User: What surface does this 79-residue minibinder cover on its target, an RNHCP domain-containing protein from Nitrospiraceae?

Target: MGNVFQSGAFLQQCFSVHPLSLNFKLFTLPDTIGIFCLNCKSRHRLTVGTITRIIGDAEWSEEGAGTKLGTCASRHQEALHVTEVSVDRDIVQFRCRECRVGFQATVSLFETYQP

Starting binder: LISFERLFKIFQNYYINEQMKNGKISEESFDNEEVLDEKEARSLFRRMVKEKGLEDEVARFSKKEIDRIISMFLKQLSN

A model of the two together, with the target as the first chain:
Amino acid sequence: MGNVFQSGAFLQQCFSVHPLSLNFKLFTLPDTIGIFCLNCKSRHRLTVGTITRIIGDAEWSEEGAGTKLGTCASRHQEALHVTEVSVDRDIVQFRCRECRVGFQATVSLFETYQP
Amino acid sequence: LISFERLFKIFQNYYINEQMKNGKISEESFDNEEVLDEKEARSLFRRMVKEKGLEDEVARFSKKEIDRIISMFLKQLSN
């Protein structure tokens, strides 16, 4: 039986200590992003507000970001990886290694399910 | 050409998808207490390679690199 925590600290710790154990599983875009940690056997759920993407070198755009992320998640989800977790700023950044596109999600709720 | 990290992520993703199909992992739970030994992890890896058609890609990796992927995977699961 697992426990549910409403804190971004667990995801931030996973990212800091074992980022390669974090695996994306998207559940309902654009509202919810799921991340599993195989090291901790935990599931991190992000309730997101705005998703933006980098177009070219450090340009950010909201247009089409959710659609592009959905495409990456359906075609090569294993290529998505976390590149930043900022609990203080309520954001998570991630990148698709296949398309070389970065994403930033604003997070309204961090949840962690631990067994 | 896929990189070492990319192959490792493909393997992790395959494992997660298998656990979800078996009901061990869901949106609400991560109830998998199953411990894989080395033989089981290698069998899983071979099954992934066959199902995803990755034989040519994987052939470019040395035995030592594949051994490292298996070892890293098992270390994660044993935590």

Model: It covers several strands and their neighboring helices and loops. The binder's first helix lies across the target's Leu20, Phe36 and Leu38 and reaches its charged Lys25, Glu78 and Arg97. A binder loop and the C-terminal end meet the target around Lys41. All structures and binding outcomes here are computed, not measured.

User: Call the best design so far the template. Would tyrosine in place of Glu5, isoleucine in place of Gln12 and threonine in place of Ile16 make it bind any differently?

Model: Yes, far more weakly, by prediction. In the template, Glu5 forms a salt bridge with target Arg97, Gln12 hydrogen-bonds to the backbone of target Leu20, and Ile16 rests against target Asn23, Phe36 and Leu38. The new design cannot be placed reliably, and no single substitution can be blamed.

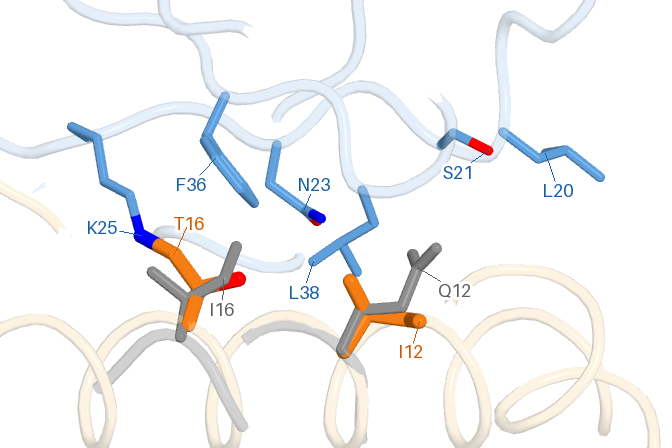
Threonine in place of Ile16 and isoleucine in place of Gln12, with old side chains gray, new ones orange, and target residues including Leu20, Phe36 and Leu38 blue. Only one of the repeated predictions is pictured each time, with dashes for its possible hydrogen bonds; the text goes by what most predictions agree on, which may be fewer bonds.

User: Does leucine in place of Asn32 reduce the binder's hold?

Model: No, the predicted hold becomes firmer, and this design becomes the template. Either loop residue only grazes target Lys41, so the contacts don't explain the gain.

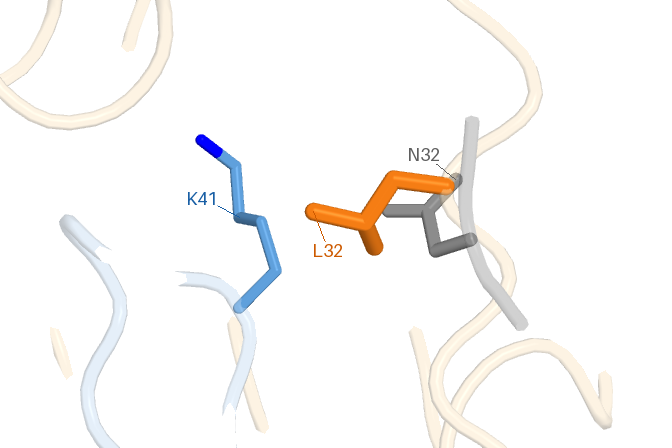
Leucine in place of Asn32, near target Lys41.

User: Tell me if methionine in place of Ile16, asparagine in place of Gln76 and phenylalanine in place of Leu77 compromise binding.

Model: Yes, predicted binding is severely compromised. The template's Ile16 and Gln76 both touch target Leu38, while the backbone of its Leu77 hydrogen-bonds to target Lys41. No dependable complex emerges to show which change disrupts the fit.

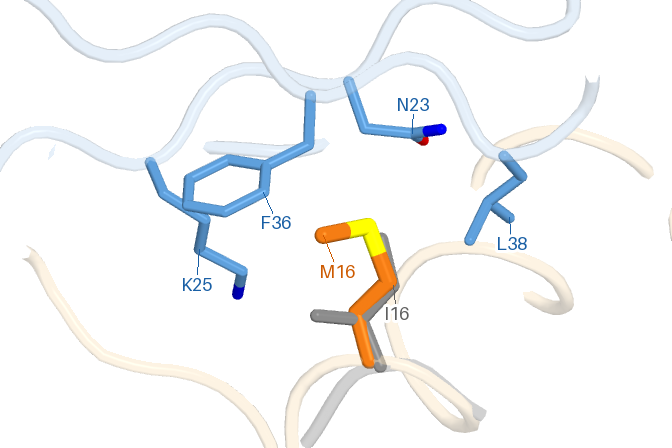
Methionine in place of Ile16, with target Asn23, Lys25, Phe36 and Leu38.

User: Do alanine in place of Ile10 and glutamine in place of Asn79 render the binder less effective?

Model: Yes, it is predicted to be less effective. Ala10 still touches target Glu78. Gln79 keeps the backbone bond to target Lys41 but loses the hydrogen bond to target Asn39. The longer amide may fit poorly, though the smaller alanine could also contribute.

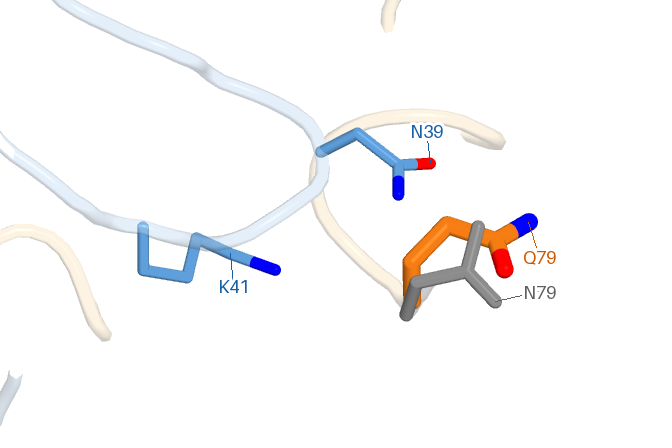
Glutamine in place of Asn79, with target Asn39 and Lys41.

User: How's binding affected by leucine in place of Ile10?

Model: It isn't, really, in the prediction. These equally sized hydrophobic side chains both lie against target Glu78, so the branching seems to matter little. The template keeps Ile10.

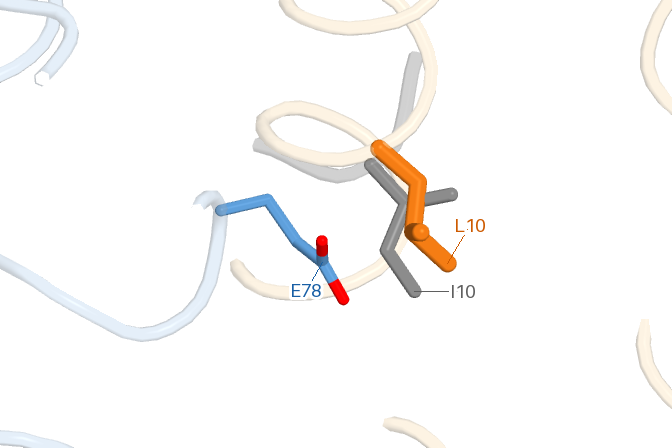
Leucine in place of Ile10, beside target Glu78.

User: With serine in place of Lys9, glutamine in place of Glu27 and aspartate in place of Phe30, would the binder hold on more firmly?

Model: No, it is expected to hold far less firmly, and its position becomes uncertain. The template's Lys9 hydrogen-bonds to target Asn23 and the backbone of target Leu20 and Leu22. Its Glu27 backbone bonds to target Arg43, and its Phe30 covers target Phe36 and Lys41. Serine may lack the reach, and aspartate may put charge against an aromatic ring, but neither effect is isolated.

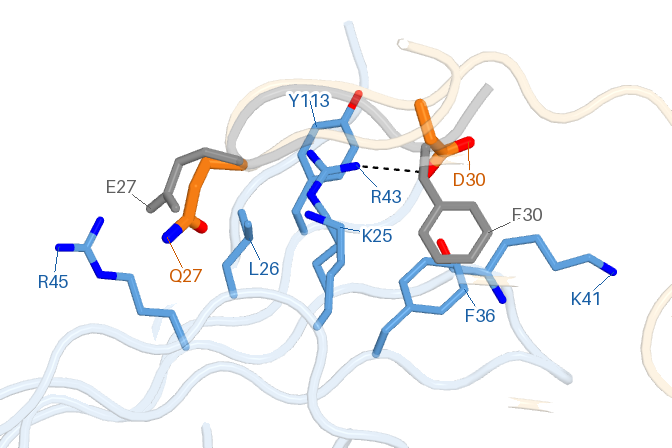
Aspartate in place of Phe30 and glutamine in place of Glu27, with target Phe36, Lys41 and Arg43.

User: Would arginine in place of Lys9 leave it binding any differently?

Model: Yes, more weakly, as modelled. Arginine bonds to the target backbone at Pro19 and Leu22, giving up lysine's bonds to target Leu20 and Asn23. It also brings positive charge close to target Arg97, so repulsion may contribute.

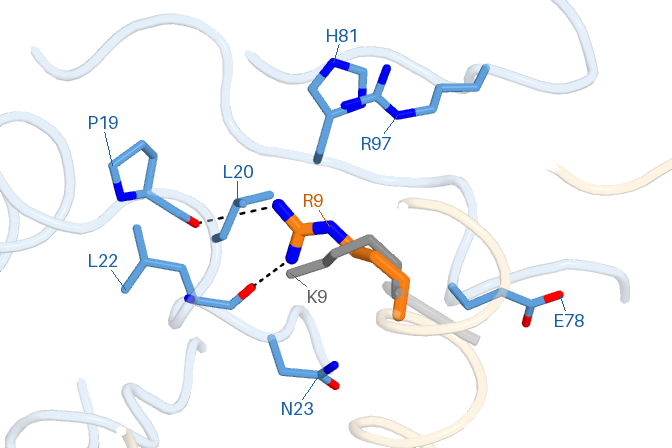
Arginine in place of Lys9, with target Pro19, Leu20, Leu22 and Arg97.

User: Do asparagine in place of Gln12, methionine in place of Phe30 and glutamate in place of Asp31 reduce the hold?

Model: No, the computed hold becomes firmer, and all three enter the template. Asn12 loses the bond to target Leu20 but still touches target Leu38. Met30 keeps contact with target Phe36 and Lys41 and adds Arg43, perhaps because a flexible chain follows the strands better. Position 31 makes no lasting contact either way. Elsewhere, binder Gln76 and Leu77 gain contact with target Asn39 and Leu38, respectively.

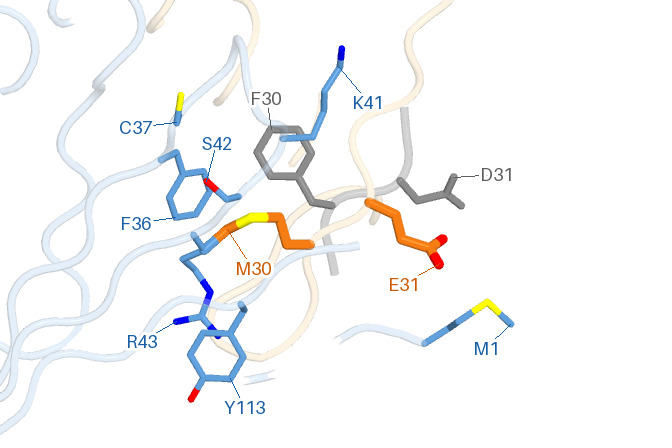
Methionine in place of Phe30 and glutamate in place of Asp31, with target Phe36, Lys41 and Arg43.

User: Tell me if leucine in place of Ile10 and glycine in place of Leu32 compromise binding.

Model: Yes, predicted binding is compromised. Leu10 still meets target Glu78, but Gly32 loses the contact Leu32 now makes with target Lys41. Neighboring loop residues gain contacts, while binder Phe8, Met20 and Leu77 lose some. Since Leu10 alone is neutral in the earlier template, glycine is the likelier cause, possibly by loosening the loop.

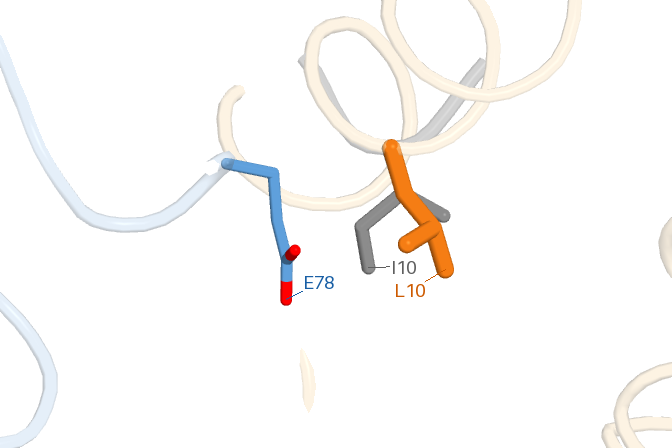
Leucine in place of Ile10, with target Glu78.

User: Do alanine in place of Phe8 and methionine in place of Ile10 render the binder less effective?

Model: Yes, far less effective in the prediction, with no trustworthy placement. The template's Phe8 leans on target Leu20, and its Ile10 on target Glu78. Removing the ring plausibly costs hydrophobic contact, although methionine may share the blame.

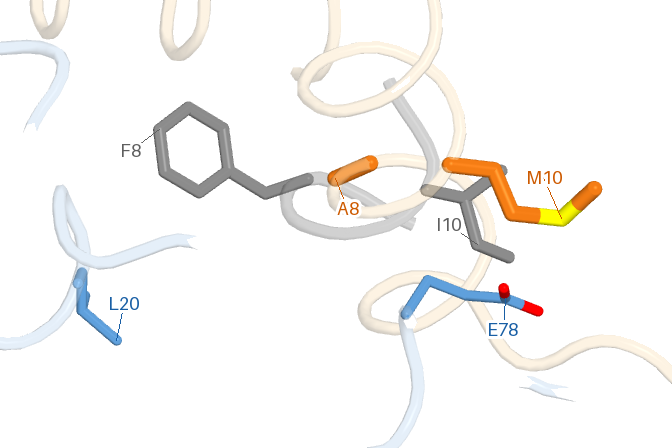
Alanine in place of Phe8 and methionine in place of Ile10, with target Leu20 and Glu78.

User: How's binding affected by aspartate in place of Asn17 and leucine in place of Glu33?

Model: Positively, by prediction, and both join the template. On the first helix, Asp17 turns a hydrogen bond with target Lys25 into a salt bridge. In the loop, Leu33 meets target Lys41, whose long hydrocarbon stem can suit leucine, whereas Glu33 has no steady partner. Either could explain the gain, which comes despite binder Lys9, Leu32 and Leu77 losing contacts.

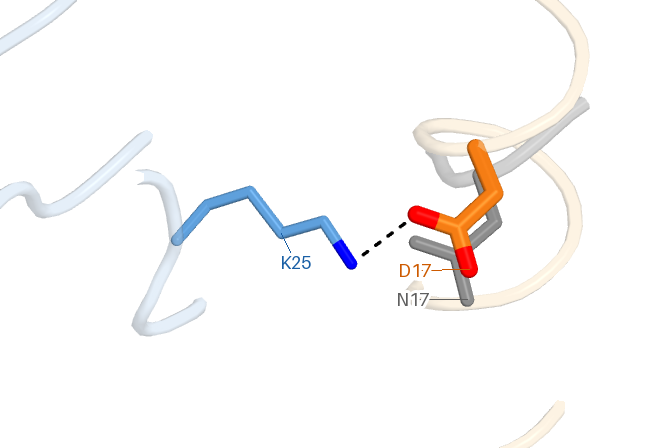
Aspartate in place of Asn17, beside target Lys25.

User: With isoleucine in place of Met20, would the binder hold on more firmly?

Model: No, less firmly, as modelled. Met20 reaches from the first helix to target Lys25 and Leu26. Isoleucine touches only that lysine, suggesting that length matters here.

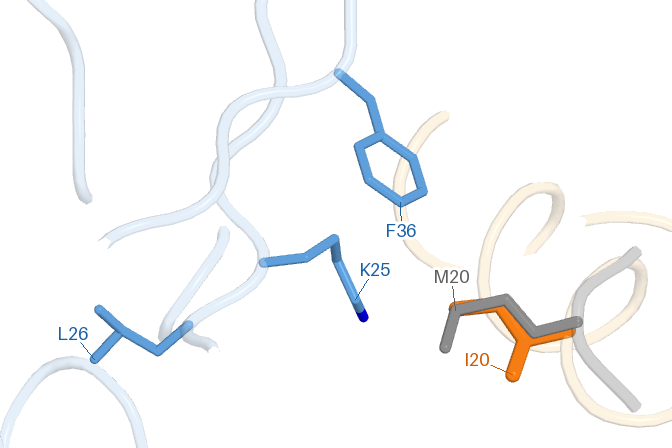
Isoleucine in place of Met20, with target Lys25, Leu26 and Phe36.

User: Would leucine in place of Asn12 leave it binding any differently?

Model: Yes, it is predicted to bind far more weakly. Asn12 sits against target Leu38, yet the similarly sized, hydrophobic leucine yields no reliable complex. Glutamine also serves here, and the isoleucine design fares badly, so a polar amide may be preferred. The contacts don't show why.

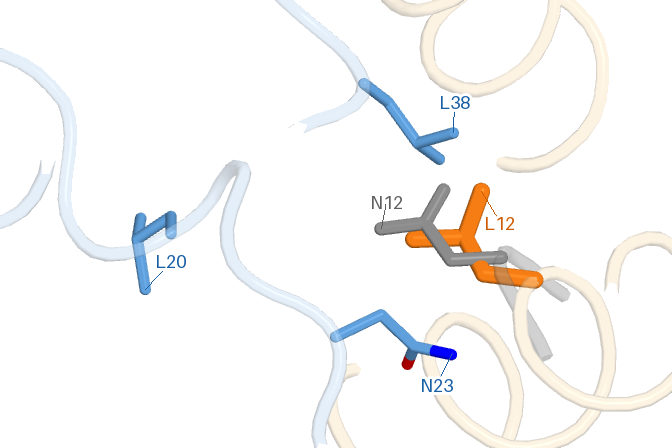
Leucine in place of Asn12, with target Leu20, Asn23 and Leu38.

User: Do glutamine in place of Glu27, tyrosine in place of Leu33 and asparagine in place of Gln76 reduce the hold?

Model: Yes, the expected hold is greatly reduced, and the new contacts are unresolved. In the template, the Glu27 backbone bonds to target Arg43 and Leu33 touches target Lys41. Binder Gln76, on the fourth helix, hydrogen-bonds to target Ser21. Asparagine might fall short of that serine, but its effect can't be separated from the others.

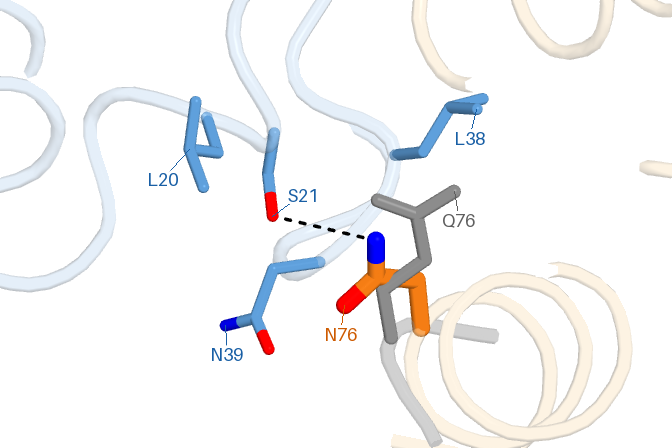
Asparagine in place of Gln76, with target Ser21, Leu38 and Asn39.

User: Tell me if phenylalanine in place of Met30 compromises binding.

Model: Yes, modelled binding is compromised. The ring keeps target Phe36 and Arg43 but trades target Lys41 and Ser42 for Tyr113, and binder Glu27 loses its backbone bond to target Arg43. This reversal isolates position 30 and supports methionine as the better fit in this template.

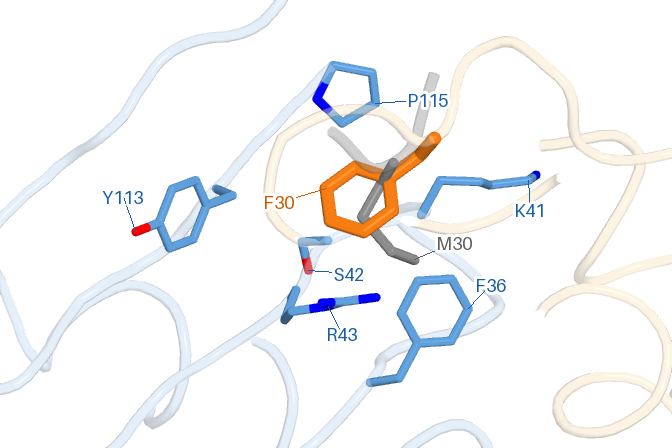
Phenylalanine in place of Met30, with target Phe36, Lys41, Ser42, Arg43 and Tyr113.

User: Do aspartate in place of Glu27, glutamine in place of Glu28 and valine in place of Leu77 render the binder less effective?

Model: Yes, less effective, by prediction. Asp27 gains salt bridges with target Arg43 and Arg45 but loses the backbone bond to the former. Gln28 loses an already faint contact, Val77 keeps the backbone bond to target Lys41, and binder Met30 loses target Ser42. New salt bridges may not repay a disturbed loop fit.

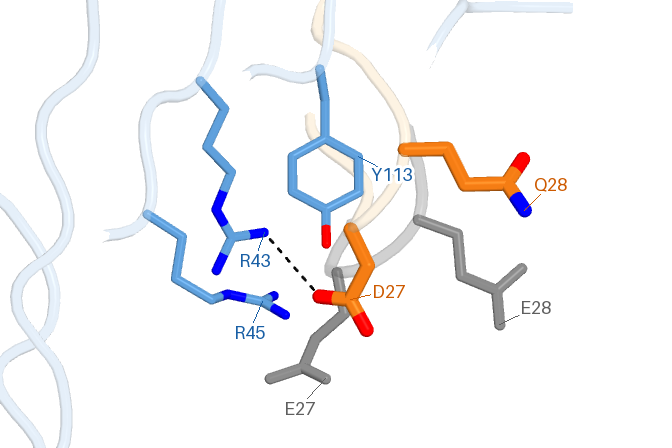
Aspartate in place of Glu27 and glutamine in place of Glu28, with target Arg43, Arg45 and Tyr113.

User: Which design comes out best overall?

Model: The template carrying Asn12, Asp17, Met30, Glu31, Leu32 and Leu33. It is predicted to bind far better than the start, with a confidently modelled interface.

Final binder: LISFERLFKIFNNYYIDEQMKNGKISEESMELLEVLDEKEARSLFRRMVKEKGLEDEVARFSKKEIDRIISMFLKQLSN

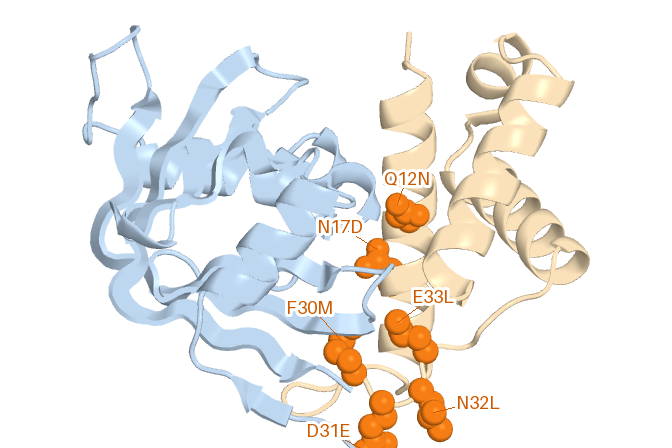
The whole final complex, with the target pale blue, the binder pale orange, and side chains that differ from the start as orange spheres.

User: What does this target want from a binder?

Model: The predictions favor a first helix with hydrophobic Phe8 and Ile16 over the target's Leu20, Phe36 and Leu38, and a long Met20 reaching target Leu26. Around these, they favor lysine at binder position 9 for bonds to the target backbone, an amide at 12, isoleucine or leucine at 10, and probably aspartate at 17, facing target Lys25.

In the binder's loop, they favor flexible Met30, leucine at 32 and probably 33, and a backbone bond to target Arg43. The binder's Gln76, Leu77 and Asn79 supply hydrogen bonds to target Ser21, Lys41 and Asn39, though none is changed alone.

The predictions argue against arginine at 9, leucine at 12, isoleucine at 20, phenylalanine at 30 and probably glycine at 32.